Antibody Fv design against a muconolactone isomerase domain-containing protein

The target is a bacterial muconolactone isomerase domain-containing protein.

Target sequence: MKILALEVENPACAQTVNPELLREEALAVKQLMQAGWIREIYFHAEAHTAVIVMEAQDRSEAEAFLFGLPLVRSGAIRFDIIPLEPYDGFNRLL

Starting Fv, numbered sequentially along each chain: VH: QITLKESGPTLVKPTQTLTLTCTVSGFSLTEYLVHWIRQPPGKALEWLGVILPSGSKRYNAAFMSRLTITKDNSKNQVVLTMNNMDPVDTATYYCARSTTTVQSFDYWGQGTLVTVSS VL: DIQMTQSPSSLSASVGDRVTITCKASQDVNKFVAWYQQKPGKAPKLLIYDATNRETGVPDRFSGSGYGTDFTFTISSLQPEDIATYFCQQDFLMRYTFGQGTKLEIK

Structure prediction before any mutation:
């Protein structure tokens, strides 16, 4: 199942973010990419919040992986999780 | 004050389904994670799975085809269901909790020995 | 899957000795390693979390260090009540794996 995960910042915990925590996060993302759970990752061009395309068995598996990320564990961020289905709108052309 | 207690059958026949209940006290299942872990006699601990405050679940890949973890927040209960039991599944089964920020297991139940034999 | 390899598998020491147990992760787990004590017939007890932090109520003689793949657990002065099996565990990315354990005995 393809899943879109959108970072949401927690303003109350912004001060917990430091260069070492960001390095820990990058390593975690790298490991999830190497394992094939994260397929693509971007920053929102204006907000600089993460946009993650995942492949997982279901929403629950994706949530658990994201819950283990260092920035989530620190309370600095959470993710809005959007399960995706294939585009079937081309069926309208039949 | 903070307690977890495993309950259920102590003897199961091969191929049967095991159901264990973890009853918690002193904390809310809407705020804390609950895990199931087992320890075969004389062997290392094996993590089985977790249920998150949201109700989302993650299972150990080695067991996920036979595991279900559910909870009832109002009854303070977390339930492990494990299908198709085999003698190699003989172990002490524990439930344990963690927080969102400290994901190590700070409180454990006493454990229950489940024996799988004919 | 992340393997946690503990050394030694058993250890014999005298009261007052400094005891050191090591744990190696098969891949980088950041600081996300815990250490547990398990006495016979009992559930494990959390001693150290996030490699270095002592859990509330744990005596100062217990400590942990390490980052990445190499982790160390130390008892600075062994006491008679410290007879137990000790386990490391990684909890990085909700992928929980335990070490095989180190059985600690008093000479």
């Amino acid at each position: 199942m393809k899943i879109l995960a959108l970072e949401v910042e927690n303003p109350a915990c912004a001060q917990t973010v430091n260069p070492e925590l960001l390095r820990e996060e990058a390593l975690a993302v790298k490991q999830l990419m190497q394992a094939g759970w994260i397929r693509e990752i971007y920053f929102h061009a204006e907000a600089h919040t993460a946009v993650i395309v995942m492949e997982a068995q279901d929403r629950s598996e994706a949530e658990a992986f994201l819950f283990g990320l260092p920035l989530v564990r620190s309370g600095a961020i959470r993710f809005d999780i959007i399960p995706l289905e294939p585009y079937d709108g081309f069926n309208r052309l039949l | 004050q903070i307690t977890l207690k495993e309950s259920g059958p102590t003897l199961v026949k091969p191929t049967q389904t095991l159901t264990l209940t973890c009853t918690v006290s002193g904390f809310s299942l809407t705020e804390y994670l609950v895990h199931w872990i087992r320890q075969p006699p004389g062997k290392a601990l094996e993590w089985l799975g977790v249920i998150l405050p949201s109700g989302s679940k993650r299972y150990n890949a080695a067991f996920m085809s036979r595991l279900t973890i559910t909870k009832d927040n109002s009854k303070n209960q977390v339930v492990l269901t494990m299908n198709n039991m085999d003698p190699v599944d003989t172990a002490t089964y524990y439930c344990a909790r963690s927080t969102t920020t400290v994901q190590s297991f700070d409180y454990w139940g006493q454990g229950t020995l489940v024996t799988v034999s004919s | 899957d992340i393997q946690m390899t503990q050394s030694p598998s058993s250890l014999s020491a005298s009261v007052g000795d400094r005891v050191t147990i090591t744990c190696k992760a098969s891949q980088d787990v950041n600081k996300f390693v815990a250490w547990y004590q398990q006495k016979p017939g009992k559930a494990p007890k959390l001693l150290i979390y996030d490699a270095t932090n002592r859990e509330t109520g744990v005596p100062d003689r217990f400590s942990g260090s390490g980052y990445g793949t190499d982790f160390t657990f130390t008892i600075s002065s062994l006491q008679p009540e410290d007879i137990a099996t000790y386990f490391c565990q990684q909890d990085f990315l909700m992928r929980y794996t335990f070490g095989q354990g180190t059985k600690l005995e008093i000479k």

All structures and binding effects described here are computed, and only experiments could confirm them.

The first step, D to S at light-chain position 91 in CDR-L3, is predicted to diminish binding sharply. In the starting design, the aspartate forms a salt bridge and a backbone hydrogen bond with target R73. Serine cannot supply the negative charge, a likely reason for the drop, but the mutant has no reliably modelled pose in which to check this.

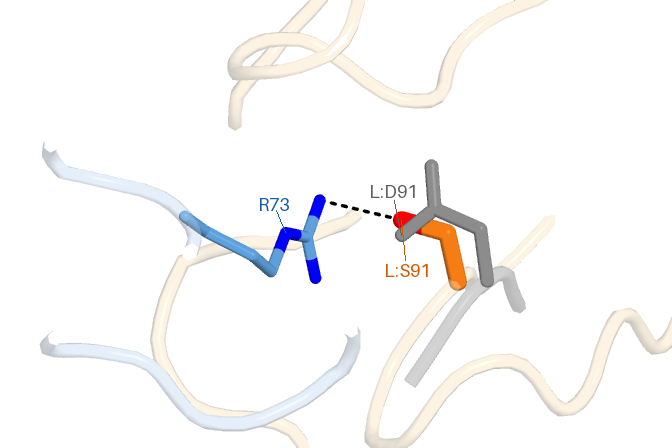
D to S at light-chain position 91 beside target R73, with the old side chain gray, the new one orange and target residues blue. Only one of the repeated predictions is pictured each time, with dashes for its possible hydrogen bonds; only those that persist from model to model count as bonds in the text.

At the same light-chain position, D to Y ranks worse than the starting design. Tyrosine makes no stable contact with the target, and heavy-chain Q103 loses its hold on target F67 and R73, although other heavy-chain contacts appear. Both a small and a large neutral replacement fall short, which suggests that the charge matters. The aspartate stays.

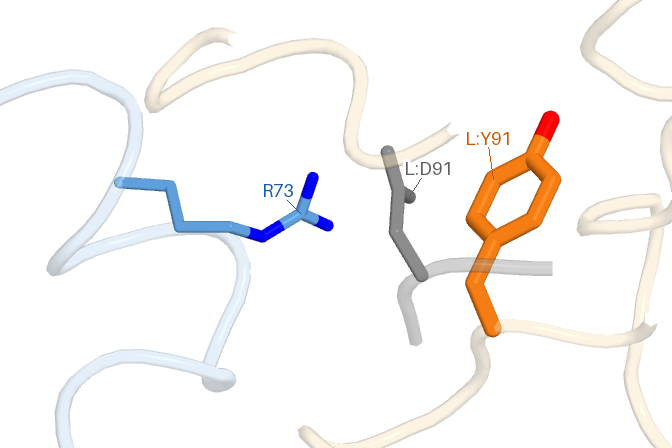
D to Y at light-chain position 91, with target R73.

Changing S to M at heavy-chain position 54 in CDR-H2 is expected to hurt. The serine hydrogen-bonds to target E63, whereas methionine has no hydroxyl to offer the carboxylate and finds no other lasting partner. The backbone hydrogen bond from light-chain D91 to target R73 also disappears, and the mutation is dropped.

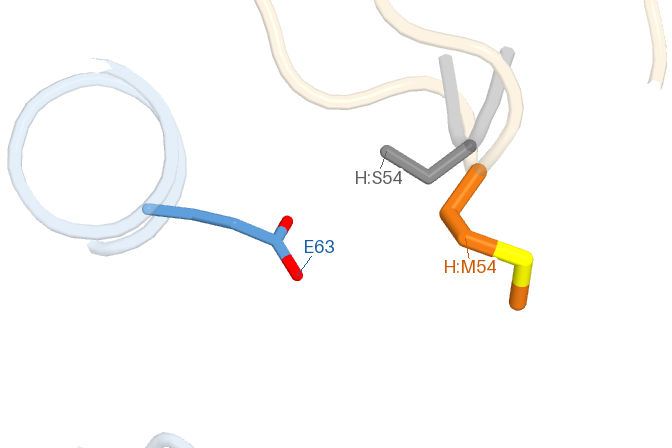
S to M at heavy-chain position 54, with target E63.

The mutation F to Y at light-chain position 32 in CDR-L1 outperforms the starting design in silico. Phenylalanine lies against target P70 and R73. Tyrosine stays against R73 while touching and hydrogen-bonding to target E24, so the added hydroxyl may explain the gain. Heavy-chain K57 and T101 also gain backbone hydrogen bonds to target S60 and R73, respectively, though light-chain D50 loses its salt bridge to that arginine. This becomes the best design so far.

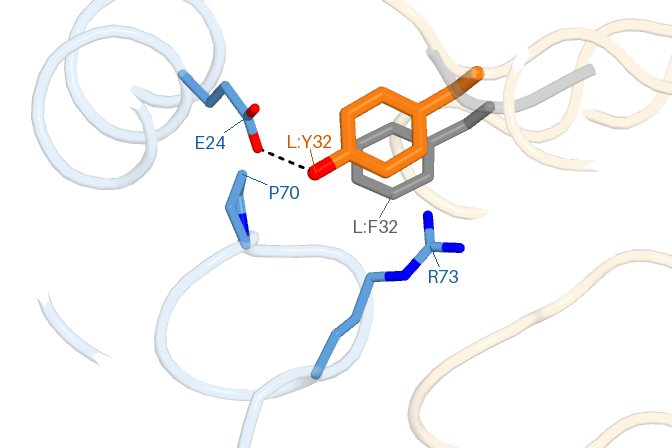
F to Y at light-chain position 32, with target E24, P70 and R73.

On that background, M to W at light-chain position 94 in CDR-L3 is predicted to be very damaging. Methionine rests against target G68, while tryptophan reaches target L32 and F65 instead. Hydrogen bonds are lost between light-chain R95 and target Q31 and between heavy-chain T101 and target R73. The bulky ring seems to gain its hydrophobic contacts at the expense of polar ones elsewhere.

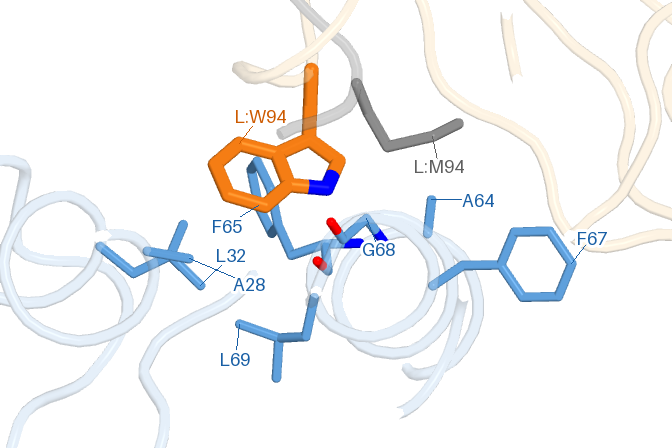
M to W at light-chain position 94, with target residues including L32, F65 and G68.

M to Y at light-chain position 94 ranks far worse than the best design so far. Tyrosine trades target G68 for F65, heavy-chain T101 again loses its hydrogen bonds to target R73, and heavy-chain L52 leaves target A64. A flexible side chain appears to fit here better than either rigid ring, and methionine is retained.

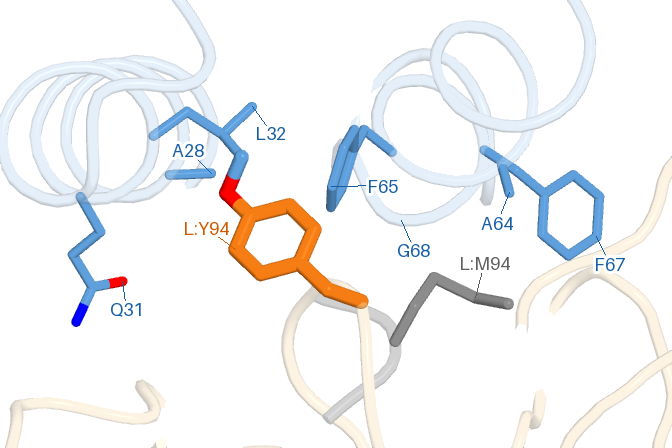
M to Y at light-chain position 94, with target residues including A64, F65 and G68.

Back in CDR-L1, Y to M at light-chain position 32 is expected to hurt considerably. Methionine touches target P70 and R73, as the original phenylalanine did, but lacks tyrosine's hydrogen bond to target E24. Target R73 regains its salt bridge with light-chain D50 yet loses hydrogen bonds with light-chain D91 and heavy-chain T101. The tyrosine ring, which is kept, may help position the arginine for those partners.

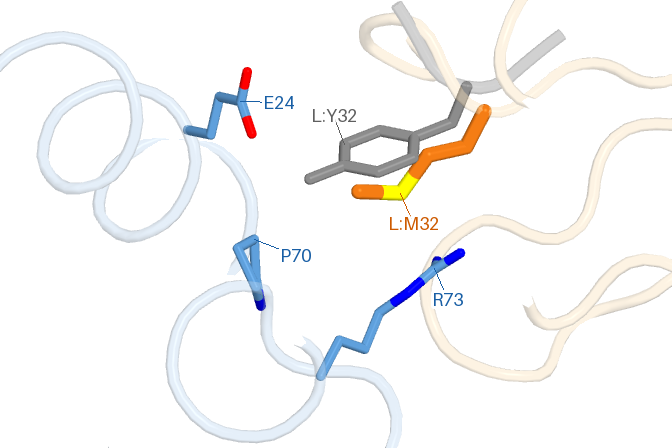
Y to M at light-chain position 32, with target E24, P70 and R73.

With L to D at heavy-chain position 52 in CDR-H2, the design underperforms badly in silico. Leucine covers target A64 and F67, while aspartate makes no consistent contact. Heavy-chain S54 also loses its hydrogen bond to target E63. A carboxylate probably suits this nonpolar patch poorly and may be repelled by that glutamate, so leucine remains.

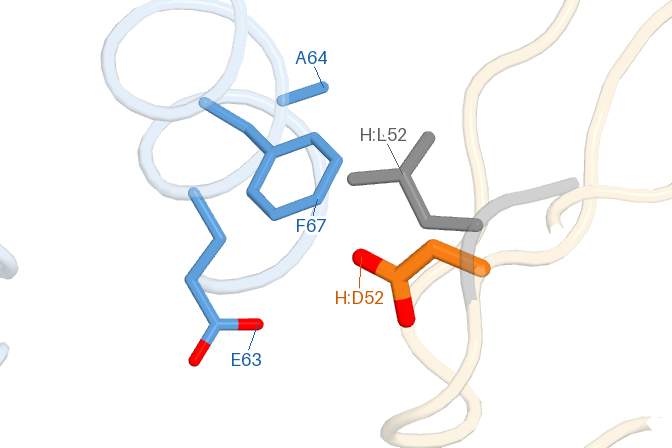
L to D at heavy-chain position 52, with target E63, A64 and F67.

In CDR-H3, V to Y at heavy-chain position 102 is predicted to diminish binding greatly. Both residues only graze target R73, and the one contact lost is the backbone hydrogen bond from light-chain D91 to that arginine. The contacts do not readily explain so large a drop. Valine is kept.

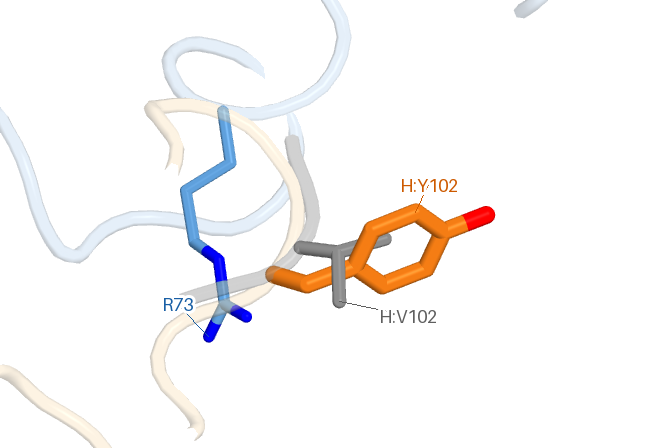
V to Y at heavy-chain position 102, with target R73.

The next step, N to L at light-chain position 30 in CDR-L1, is predicted to boost binding. Asparagine touches only target E24, whereas leucine also meets target L27, a plausible hydrophobic gain. The salt bridge from light-chain D50 to target R73 returns, and light-chain framework residue Y67 hydrogen-bonds to target E24. Light-chain D28 gives up target L27 and heavy-chain T101 loses its hydrogen bonds to target R73, apparently a smaller cost. The mutation is carried forward with light-chain Y32.

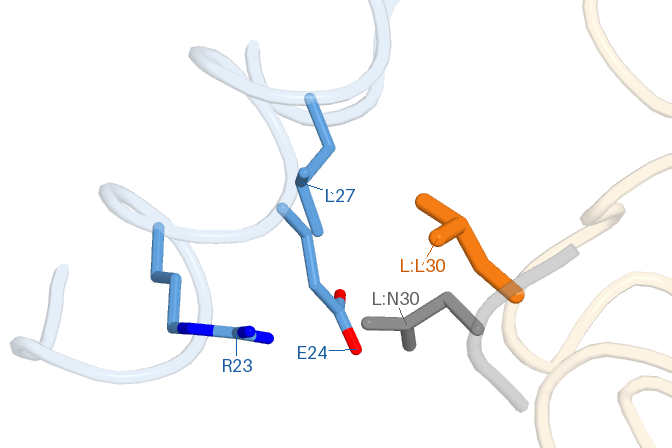
N to L at light-chain position 30, with target R23, E24 and L27.

R to K at heavy-chain position 58 in CDR-H2 is predicted to be tolerated, with no clear gain or loss. Both side chains lie along target A64 and F65, presumably using the long aliphatic stem they have in common. The best design so far keeps arginine.

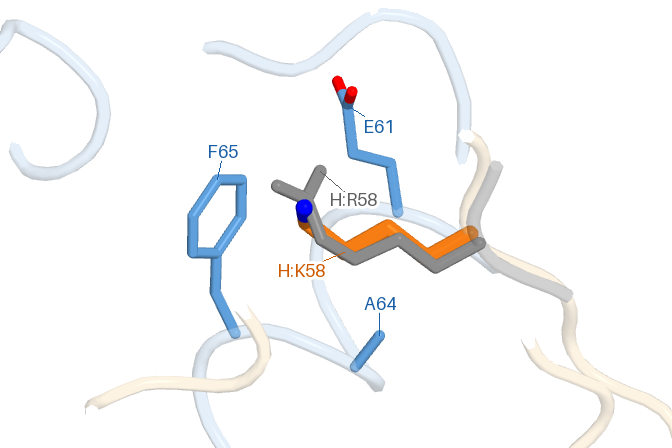
R to K at heavy-chain position 58, with target E61, A64 and F65.

Mutating T to S at heavy-chain position 101 in CDR-H3 leaves the ranking about the same. Threonine only brushes target R73 in this model, while serine makes a backbone hydrogen bond to it. That bond does not require a serine side chain and has already come and gone with threonine, which stays in place.

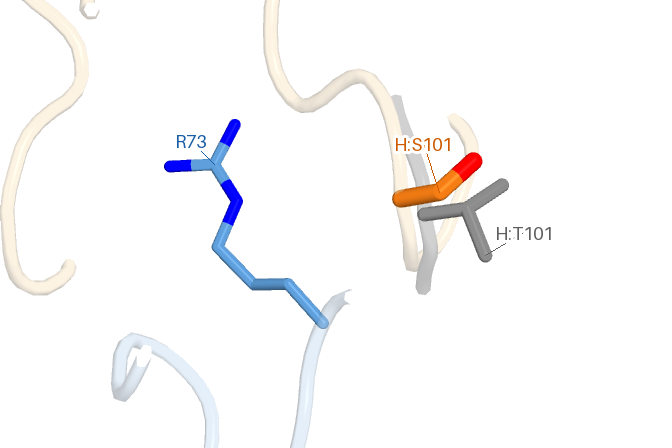
T to S at heavy-chain position 101, with target R73.

Next door, T to Q at heavy-chain position 100 is predicted to be advantageous. Threonine contacts only target F67. Glutamine keeps that contact, extends to target R73 and hydrogen-bonds to the backbone of target V72. Its greater reach and terminal amide probably account for the benefit, which costs no contacts elsewhere. The mutation joins the best design so far.

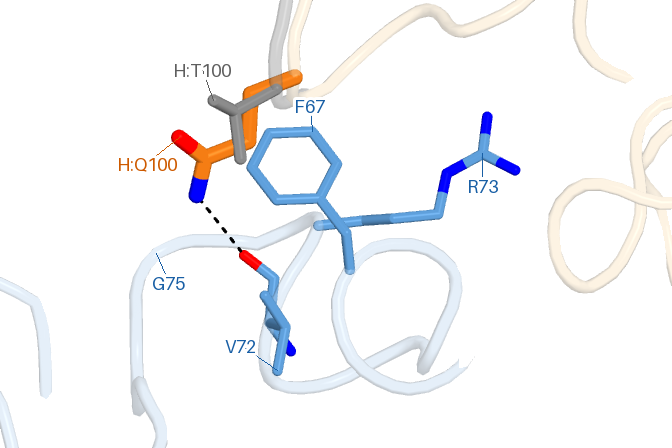
T to Q at heavy-chain position 100, with target F67, V72, R73 and G75.

Further along CDR-H3, Q to W at heavy-chain position 103 ranks much worse. Glutamine touches target R73 and hydrogen-bonds to the backbone of target F67. Tryptophan spreads over target F67, G68 and R73 but loses that bond, and heavy-chain Q100 loses its contacts with target V72 and R73. New contacts elsewhere do not compensate, perhaps because the large ring crowds the loop. The mutation is not kept.

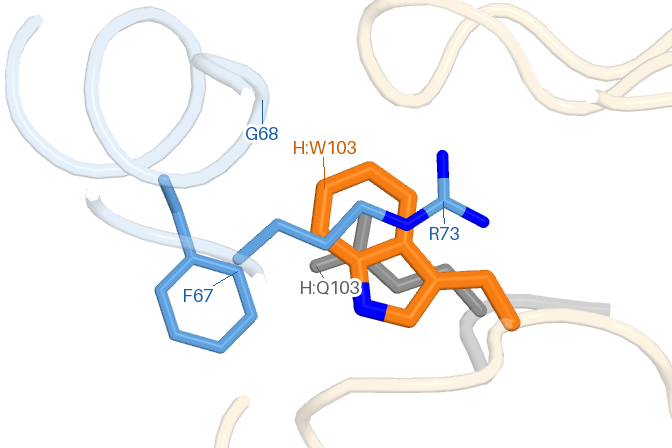
Q to W at heavy-chain position 103, with target F67, G68 and R73.

K to T at heavy-chain position 57 in CDR-H2 is expected neither to help nor to hurt. Lysine has only glancing contact with target S60, E61 and A64, and threonine with the first two. This side chain appears to contribute little, and lysine remains.

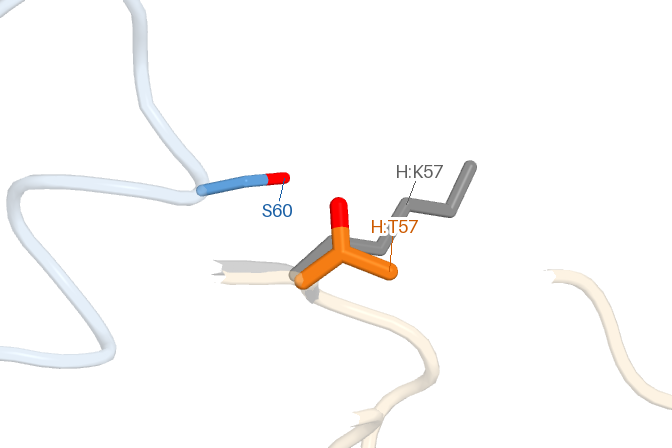
K to T at heavy-chain position 57, with target S60.

The best design overall combines F to Y at light-chain position 32, N to L at light-chain position 30 and T to Q at heavy-chain position 100. It ranks far better than the start, and its interface is predicted with confidence.

Final design: VH: QITLKESGPTLVKPTQTLTLTCTVSGFSLTEYLVHWIRQPPGKALEWLGVILPSGSKRYNAAFMSRLTITKDNSKNQVVLTMNNMDPVDTATYYCARSTQTVQSFDYWGQGTLVTVSS VL: DIQMTQSPSSLSASVGDRVTITCKASQDVLKYVAWYQQKPGKAPKLLIYDATNRETGVPDRFSGSGYGTDFTFTISSLQPEDIATYFCQQDFLMRYTFGQGTKLEIK

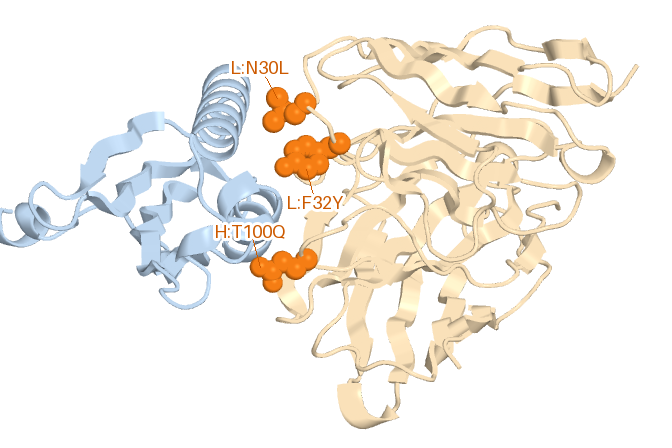
The final complex, with the target pale blue, the binder pale orange and the side chains that differ from the start as orange spheres.

The predictions favor a binder that surrounds target R73 with acidic side chains at light-chain positions 91 and 50, tyrosine at light-chain position 32, and glutamines at heavy-chain positions 100 and 103 that also hydrogen-bond to the target backbone. In the final model, light-chain Y32 lies against target P70 and R73, and the hydrogen bond to target E24 comes from light-chain Y67.

They also favor leucines on the nonpolar patches: heavy-chain L33 and L52 on target F67, light-chain L30 on target L27, and light-chain L93 among target A28, L32 and L69. Heavy-chain S54 and S56 supply small hydroxyl side chains for target E63, while light-chain D28, F92 and R95 engage target Q31.

The changes to avoid, by these predictions, are removing the charge at light-chain 91, the aromatic side chain at light-chain 32 or the hydroxyl at heavy-chain 54, and placing an acid at heavy-chain 52. Large aromatic residues are also disfavored at light-chain 94 and heavy-chain 102 and 103, even where they touch more of the target.